# Designing a minibinder against a site-specific integrase

The target was a site-specific integrase from Pseudomonadota, possibly a single domain of it.

Target sequence: MAVLLKNLPRFFAALAEEPNETIRDYILLSILTGARRSNLLAMKWEEISWERAEWRIHTTKNEDPQTVTLSEEAMVILERRRPSASSEYVFPGSGRTGHLVEPKKGWRRVLGDAEINNLRMHDLRRTLGSWQAKTGASLTIIGKSLNHKSLQATAIYARLDLDPVRESVEKATNAILTAAGLKQAD

Starting binder: DLLERFQRLIARRLLHGPNAPLTRDEVREKRAIFRAIRRARRGPGPEAEEEMREALDALERFDERLAAKR

The two are predicted to dock like this:
């Protein structure tokens, strides 16, 4: 966690430069959701509840369905990709699966541009999961997390008033983006 | 100030970045802008602040030109 937090401004600037939009959006959504790599690579448009701002995952290994709360920023990315979608997958690919495969070259390019060594995609997911556990487990955090609205609001967010789970996800997202210098702290 | 402006421009690119392909000249221009941002971040003092301001001006103009093409 600490290594990524120190380097977040460089990382996000490098990500903003990334020429492959699918890789850029995948990496950003990985940070914003904390979802497992295999689920996110295979994310489908039909799994998104636009009205509830939720992603419903029916994973195979545990066979328990999961619902991932989608932050304002995550929804903005998905809404931007939707009009040009030509595949059932949010992140399409040319291989047999039809979806993006682990973008090792793209990841190395972003790290090189950011001048960061030895950071893995798995480390990002673990970092956000730790933030979500802190914010989602504490009622005190939920009550204090309403200081700043997103720089960009959509009609979806106006309809999804804060509840304890959504507040926890938004707080974790805000904390990551603030540490990256992409959002103003309160 | 420059930090807030940097944050705003990077966030805008990440959330609303252009989806259109860039020409070879536009790729070269983008790369030069981001090199200048990286260089300016390494140095303290008024020279680095002026370099950052110039790079952010260039980034904003570049992104506005791309948006106008759409």
């Amino acid at each position: 966690m600490a290594v990524l937090l120190k380097n977040l401004p460089r990382f996000f600037a490098a990500l903003a430069e990334e020429p492959n939009e699918t890789i850029r959006d995948y990496i950003l959504l990985s940070i914003l959701t904390g979802a497992r790599r295999s689920n996110l690579l295979a994310m489908k448009w039909e799994e998104i509840s636009w009205e509830r701002a939720e992603w419903r995952i029916h994973t195979t290994k545990n066979e328990d369905p999961q619902t991932v709360t989608l932050s304002e920023e995550a929804m903005v990315i998905l809404e931007r990709r939707r009009p040009s979608a030509s595949s059932e997958y949010v992140f399409p690919g040319s291989g047999r699966t039809g979806h993006l495969v682990e973008p090792k070259k793209g990841w190395r390019r972003v790290l090189g541009d950011a001048e960061i060594n030895n950071l893995r995609m798995h480390d990002l997911r673990r970092t956000l999961g730790s933030w979500q556990a802190k914010t989602g487990a504490s009622l005190t955090i939920i009550g204090k997390s309403l200081n700043h609205k997103s720089l960009q609001a959509t009609a979806i967010y106006a309809r999804l008033d804060l509840d304890p789970v959504r507040e926890s996800v938004e707080k974790a997202t805000n904390a990551i983006l603030t540490a990256a210098g992409l959002k103003q702290a309160d | 100030d420059l930090l807030e402006r940097f944050q705003r421009l990077i966030a805008r690119r990440l959330l609303h970045g252009p989806n259109a392909p860039l020409t070879r000249d536009e790729v070269r221009e983008k790369r030069a802008i981001f090199r200048a941002i990286r260089r300016a971040r390494r140095g303290p003092g008024p020279e680095a602040e002026e370099e950052m301001r110039e790079a952010l001006d260039a980034l904003e103009r570049f992104d506005e030109r791309l948006a106008a093409k759409r």

All structures and binding outcomes described here were computed rather than measured in experiments.

## The two helices and their connecting loop

The first design combined Q7R in helix 1, N19Q in the loop and K30R in helix 2. In the starting binder, Q7 lay against target G181, N19 touched target E21, and K30 hydrogen-bonded to the backbone of target E17. The design ranked far lower and was discarded. It had no reliable modelled pose, so contacts could not explain the result.

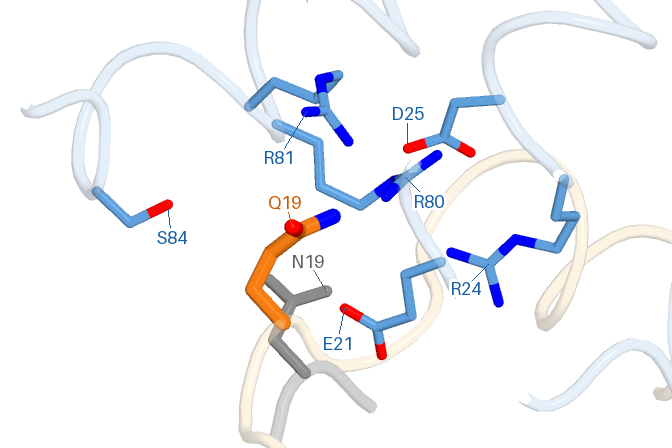
N19Q near target E21, R24 and R80, with the old side chain in gray, the new one in orange and target residues in blue. Here and below, any dashes link polar atoms that lie close in one sampled model; the text counts only contacts that most of the models share.

The second design made Q7R, R13N and R42L. Besides Q7's contact with target G181, these affected R13's hydrogen bond to the target A16 backbone and R42's salt bridge with target E115. It ranked higher and became the parent for further mutations. R7 still touched G181, N13 met A16 without the hydrogen bond, and L42 had no lasting contact. Elsewhere, N19 bonded to the target R80 backbone, V27 reached target P19, and K30 moved its backbone bond from E17 to A16. These indirect changes may have helped, but no single mutation could be credited.

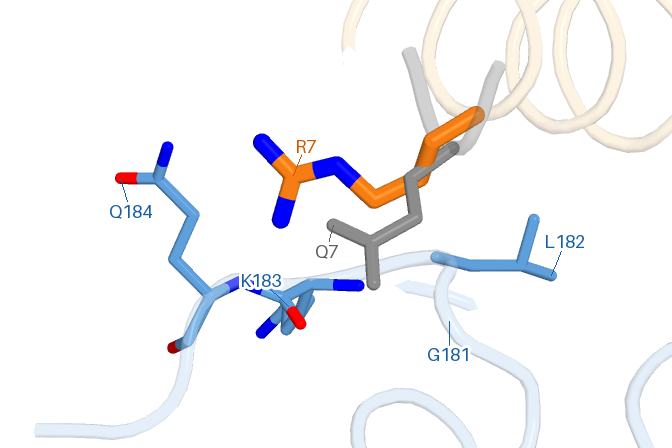
Q7R beside target G181, L182, K183 and Q184.

Next came A11G, P18A and R31V. A11 rested on target L182, the P18 backbone bonded to target R24, and R31 formed salt bridges with target E17 and D113, though close to target R109. The set was predicted to weaken binding greatly and gave no dependable pose. Valine cannot pair with acidic residues, and glycine and the loss of proline both add flexibility, so several causes were plausible.

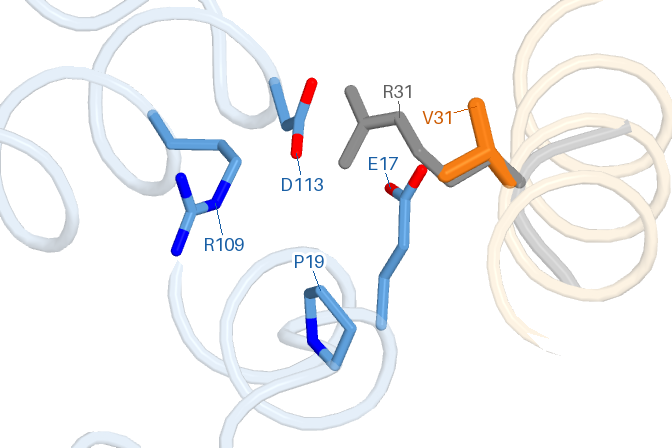
R31V overlaid on the parent's pose, near target E17, R109 and D113.

F6L, L15Y and H16W all altered helix 1. L15 packed against target E73 and I77, while F6 only grazed target A13, and H16 target V76 and R80. This was a much poorer predicted binder, with no trustworthy placement. Two large neighbouring rings may have crowded a surface that accommodated leucine.

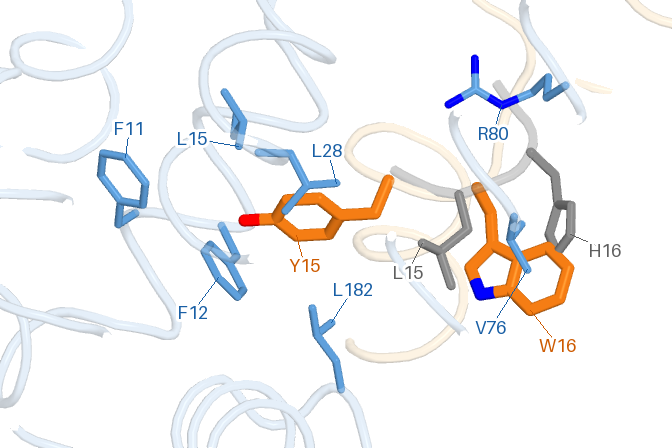
L15Y and H16W overlaid on the parent's pose, near target F12, L28, V76 and R80.

The following design carried I10V, L15T and R41H. I10 touched target A13, A16 and L182, L15 sat on target E73 and I77, and R41 brushed target R10 and A13. It ranked far below the parent, and its pose was unresolved. Valine and threonine offer less nonpolar surface and suit helices less well, which may have undermined helix 1.

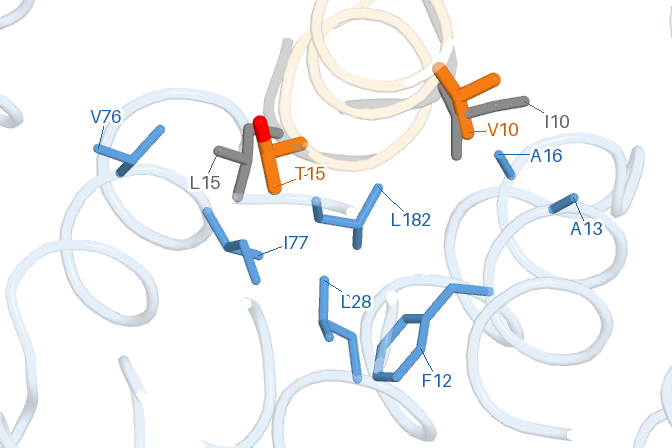
L15T and I10V near target A13, A16, I77 and L182.

R7Q and N13R restored two starting residues, alongside L22P in the loop. The parent's R7, N13 and L22 touched target G181, A16 and P19, respectively. The combination was predicted to be severely damaging and yielded no credible pose. Either the reversions or a proline constraining the loop could have been responsible.

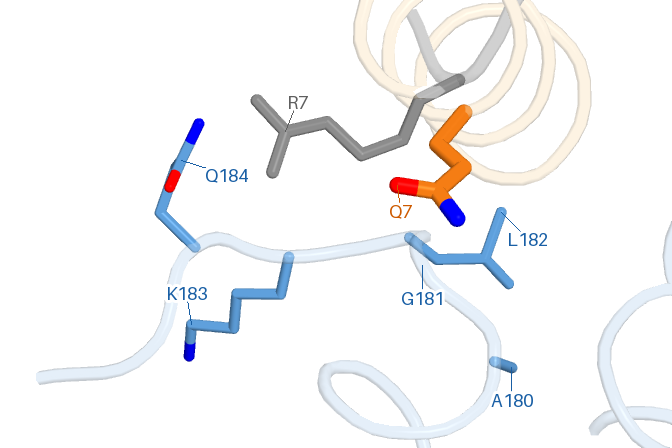
R7Q beside target G181, L182 and K183.

## The loop and its flanking contacts

N19Q was then made alone, at a residue that packed on target R80 and hydrogen-bonded to both its side chain and its backbone. The mutation was predicted to diminish binding sharply, and no reliable pose emerged. Glutamine carries the same amide one carbon farther out, perhaps too far for the bonds on which this particular parent seemed to depend.

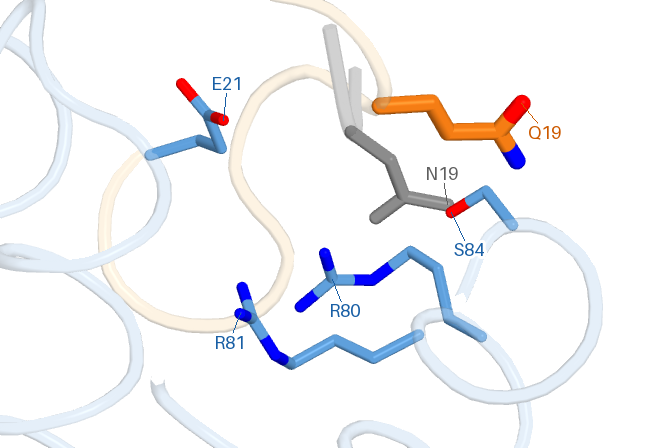
N19Q overlaid on the parent's pose, near target E21, R80 and R81.

R7E, N19I and L22E changed the residues touching target G181, R80 and P19, respectively. The design ranked much lower and could not be placed with confidence. Isoleucine cannot make the amide's hydrogen bonds, although either new negative charge might also have contributed.

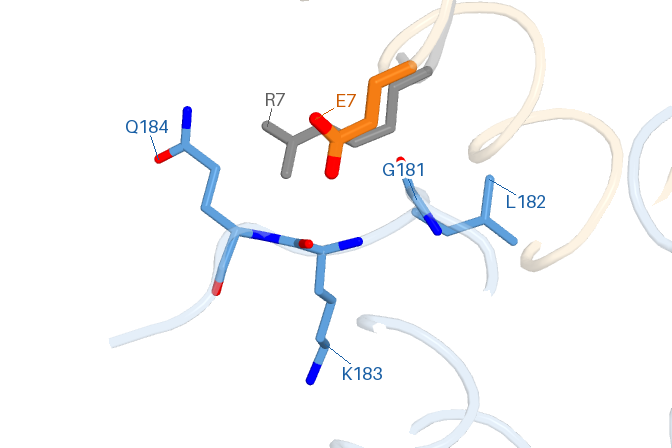
R7E overlaid on the parent's pose, beside target G181, L182 and K183.

Another design joined A11M, N19Q and K30R. A11 touched target L182, N19 bonded to target R80, and K30 bonded to the target A16 backbone while lying near the like charge of target R24. The result was a better predicted binder and became the parent. In a shifted pose, M11 reached target L177 as well as L182, R30 bonded to the backbones of both A16 and E17, and Q19 made no steady contact. L15 also gained target V76, and R38 gained target A14 and D113, while I10 and N13 drew away from A16.

Methionine's reach and arginine's additional hydrogen-bond donors may have offset the lost loop bonds. Yet N19Q and K30R had also appeared in the first design, so their effect seemed to depend on the surrounding sequence.

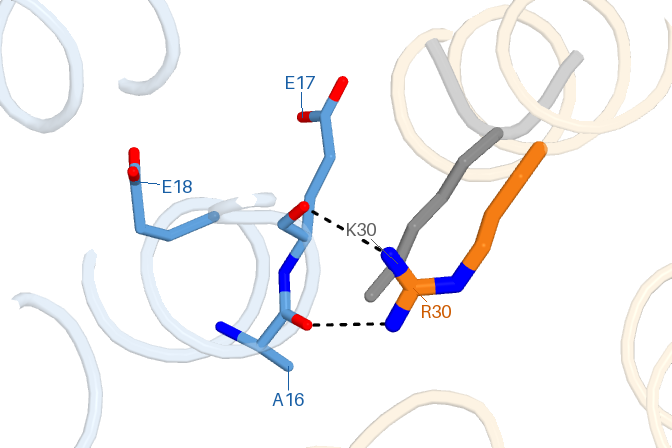
K30R beside target A16, E17 and E18.

## Helix 2 and the contacts of helix 1

R7K, N13K and R30A followed. R7 now lay along target L182, K183 and Q184 and bonded to the K183 backbone, N13 skimmed target A16 and R24, and R30 held its backbone bonds to A16 and E17. The design ranked far lower, without a dependable pose. Losing R30's bonds was a likely cost, although the two lysines were not tested separately.

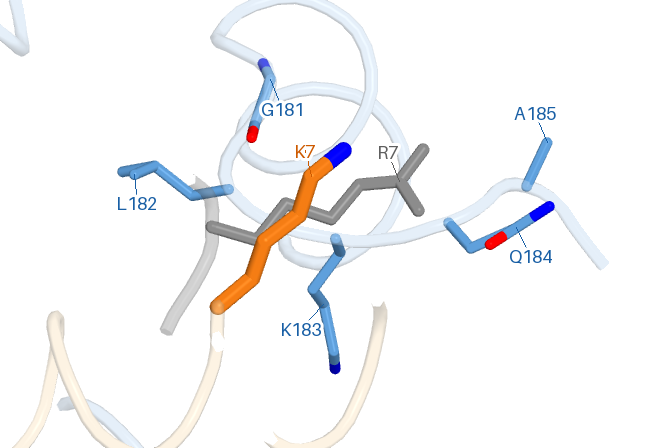
R7K beside target L182, K183 and Q184.

F34L replaced a helix 2 ring that covered target A16 and E17. It was predicted to weaken binding substantially. The pose shifted and L34 touched only E17. R35 gained a salt bridge to E17, but R30 lost its A16 bond and L15 left target V76. The broad ring had probably helped to position both helices.

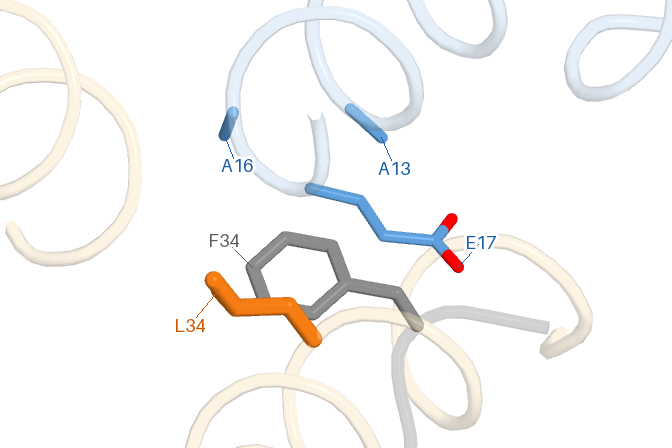
F34L beside target A13, A16 and E17.

R38T, R41Y and L42A lay farther along helix 2. R38 formed a salt bridge with target E17, bonded to the target D113 backbone and packed on target R10 and A14; R41 touched target P9, and L42 target R10. This design was a far poorer predicted binder. It adopted a different pose, with Y41 on target W131 and the other two new residues scarcely reaching the target near K6. Removing R38's polar network may have released the helix, though tyrosine could also have drawn it elsewhere.

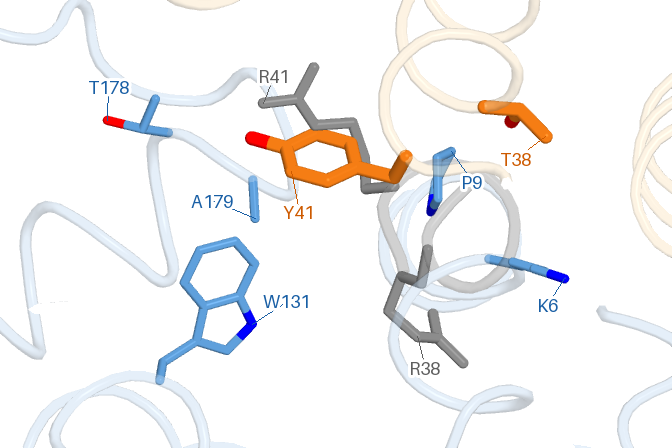
R38T and R41Y, with the parent laid onto the new pose, near target K6, P9 and W131.

R7L alone changed the arginine lying along target L182, K183 and Q184. It was predicted to be highly damaging. The pose shifted, L7 found no stable partner, and R38 lost its packing on target A14 and D113. Arginine's length and hydrogen-bonding tip apparently suited this target loop better than a compact nonpolar group.

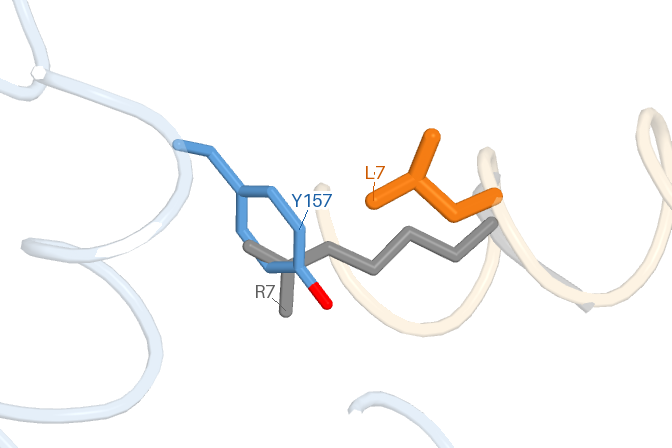
R7L, with the parent laid onto the new pose and target Y157 drawn.

F34D returned to the ring over target A16 and E17. The design ranked far below the parent and gave no reliable pose. Like leucine, aspartate lacks the ring's breadth, and its charge would probably also repel E17.

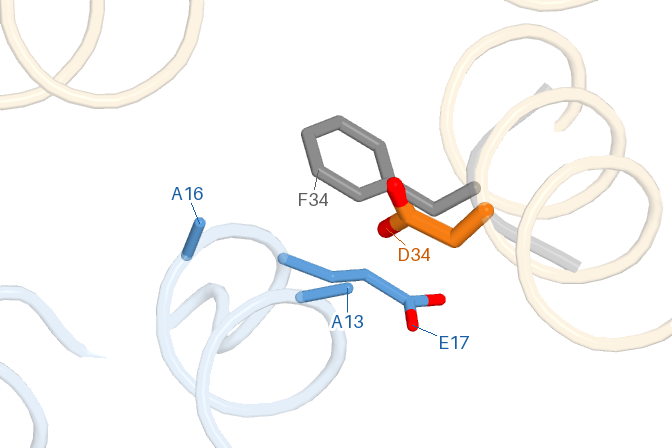
F34D overlaid on the parent's pose, beside target A13, A16 and E17.

R41V replaced the arginine resting on target P9. It was predicted to boost binding and was carried into the parent. V41 packed on both P9 and target R10. A small nonpolar group probably fitted the proline ring and the hydrocarbon stem of R10, while removing a positive charge from beside that arginine.

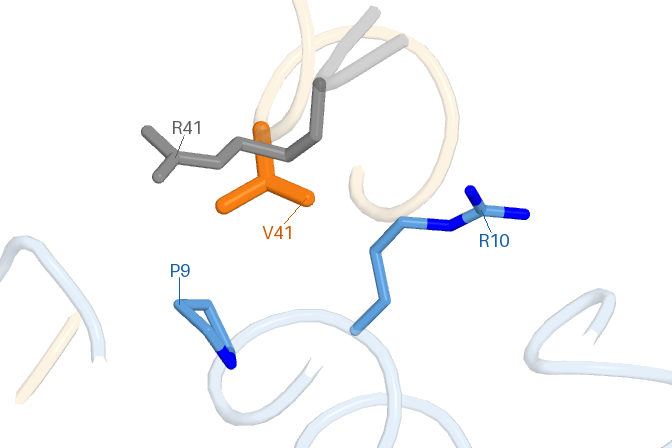
R41V beside target P9 and R10.

H16G removed a helix 1 side chain that lightly touched target R24, V76 and R80. It ranked lower and was not kept. The backbones of G16 and N13 both gained hydrogen bonds to R24, so the contacts did not explain the decline. Glycine may have loosened the end of the helix.

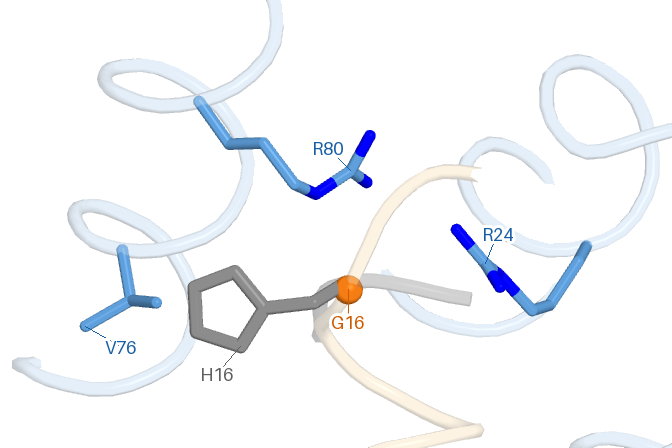
H16G near target R24, V76 and R80.

## The interface as a whole

The best design was the R41V variant, which also carried Q7R, A11M, R13N, N19Q, K30R and R42L. It ranked far higher than the starting binder and had a confidently predicted interface.

Final binder: DLLERFRRLIMRNLLHGPQAPLTRDEVRERRAIFRAIRRAVLGPGPEAEEEMREALDALERFDERLAAKR

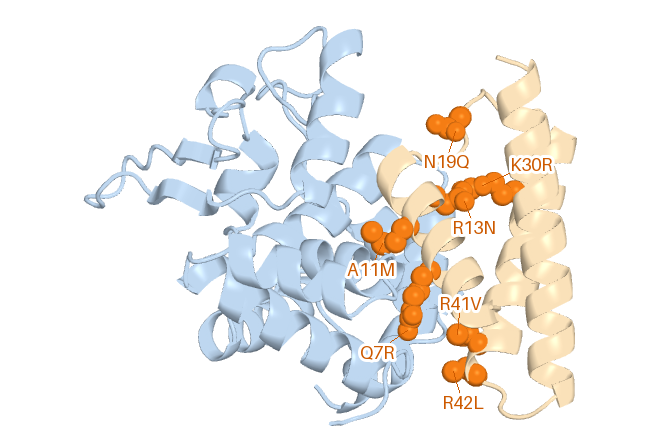
The final complex, with the target in pale blue, the binder in pale orange and side chains that differ from the start as orange spheres.

On helix 1, the predictions favored nonpolar side chains of moderate size: I10 on target A13, L14 among target F12, L15, A16 and L28, and binder L15 on target E73, V76 and I77. L14 was never mutated, and the other two changed only in combinations. Position 7 favored arginine over leucine, although in the final model it retained only its packing on target L182.

On helix 2, the predictions favored arginines around the target's acidic residues, with R30 bonding to the A16 and E17 backbones and R31 and R38 pairing with E17 and, for R31, D113. Single mutations gave the clearest support for an aromatic ring at 34 and a small nonpolar residue at 41, next to L42 on target R10. The changes to avoid were a smaller or acidic residue at 34, leucine at 7, glycine at 16 and, less certainly, removal of the helix 2 arginines that surround target E17.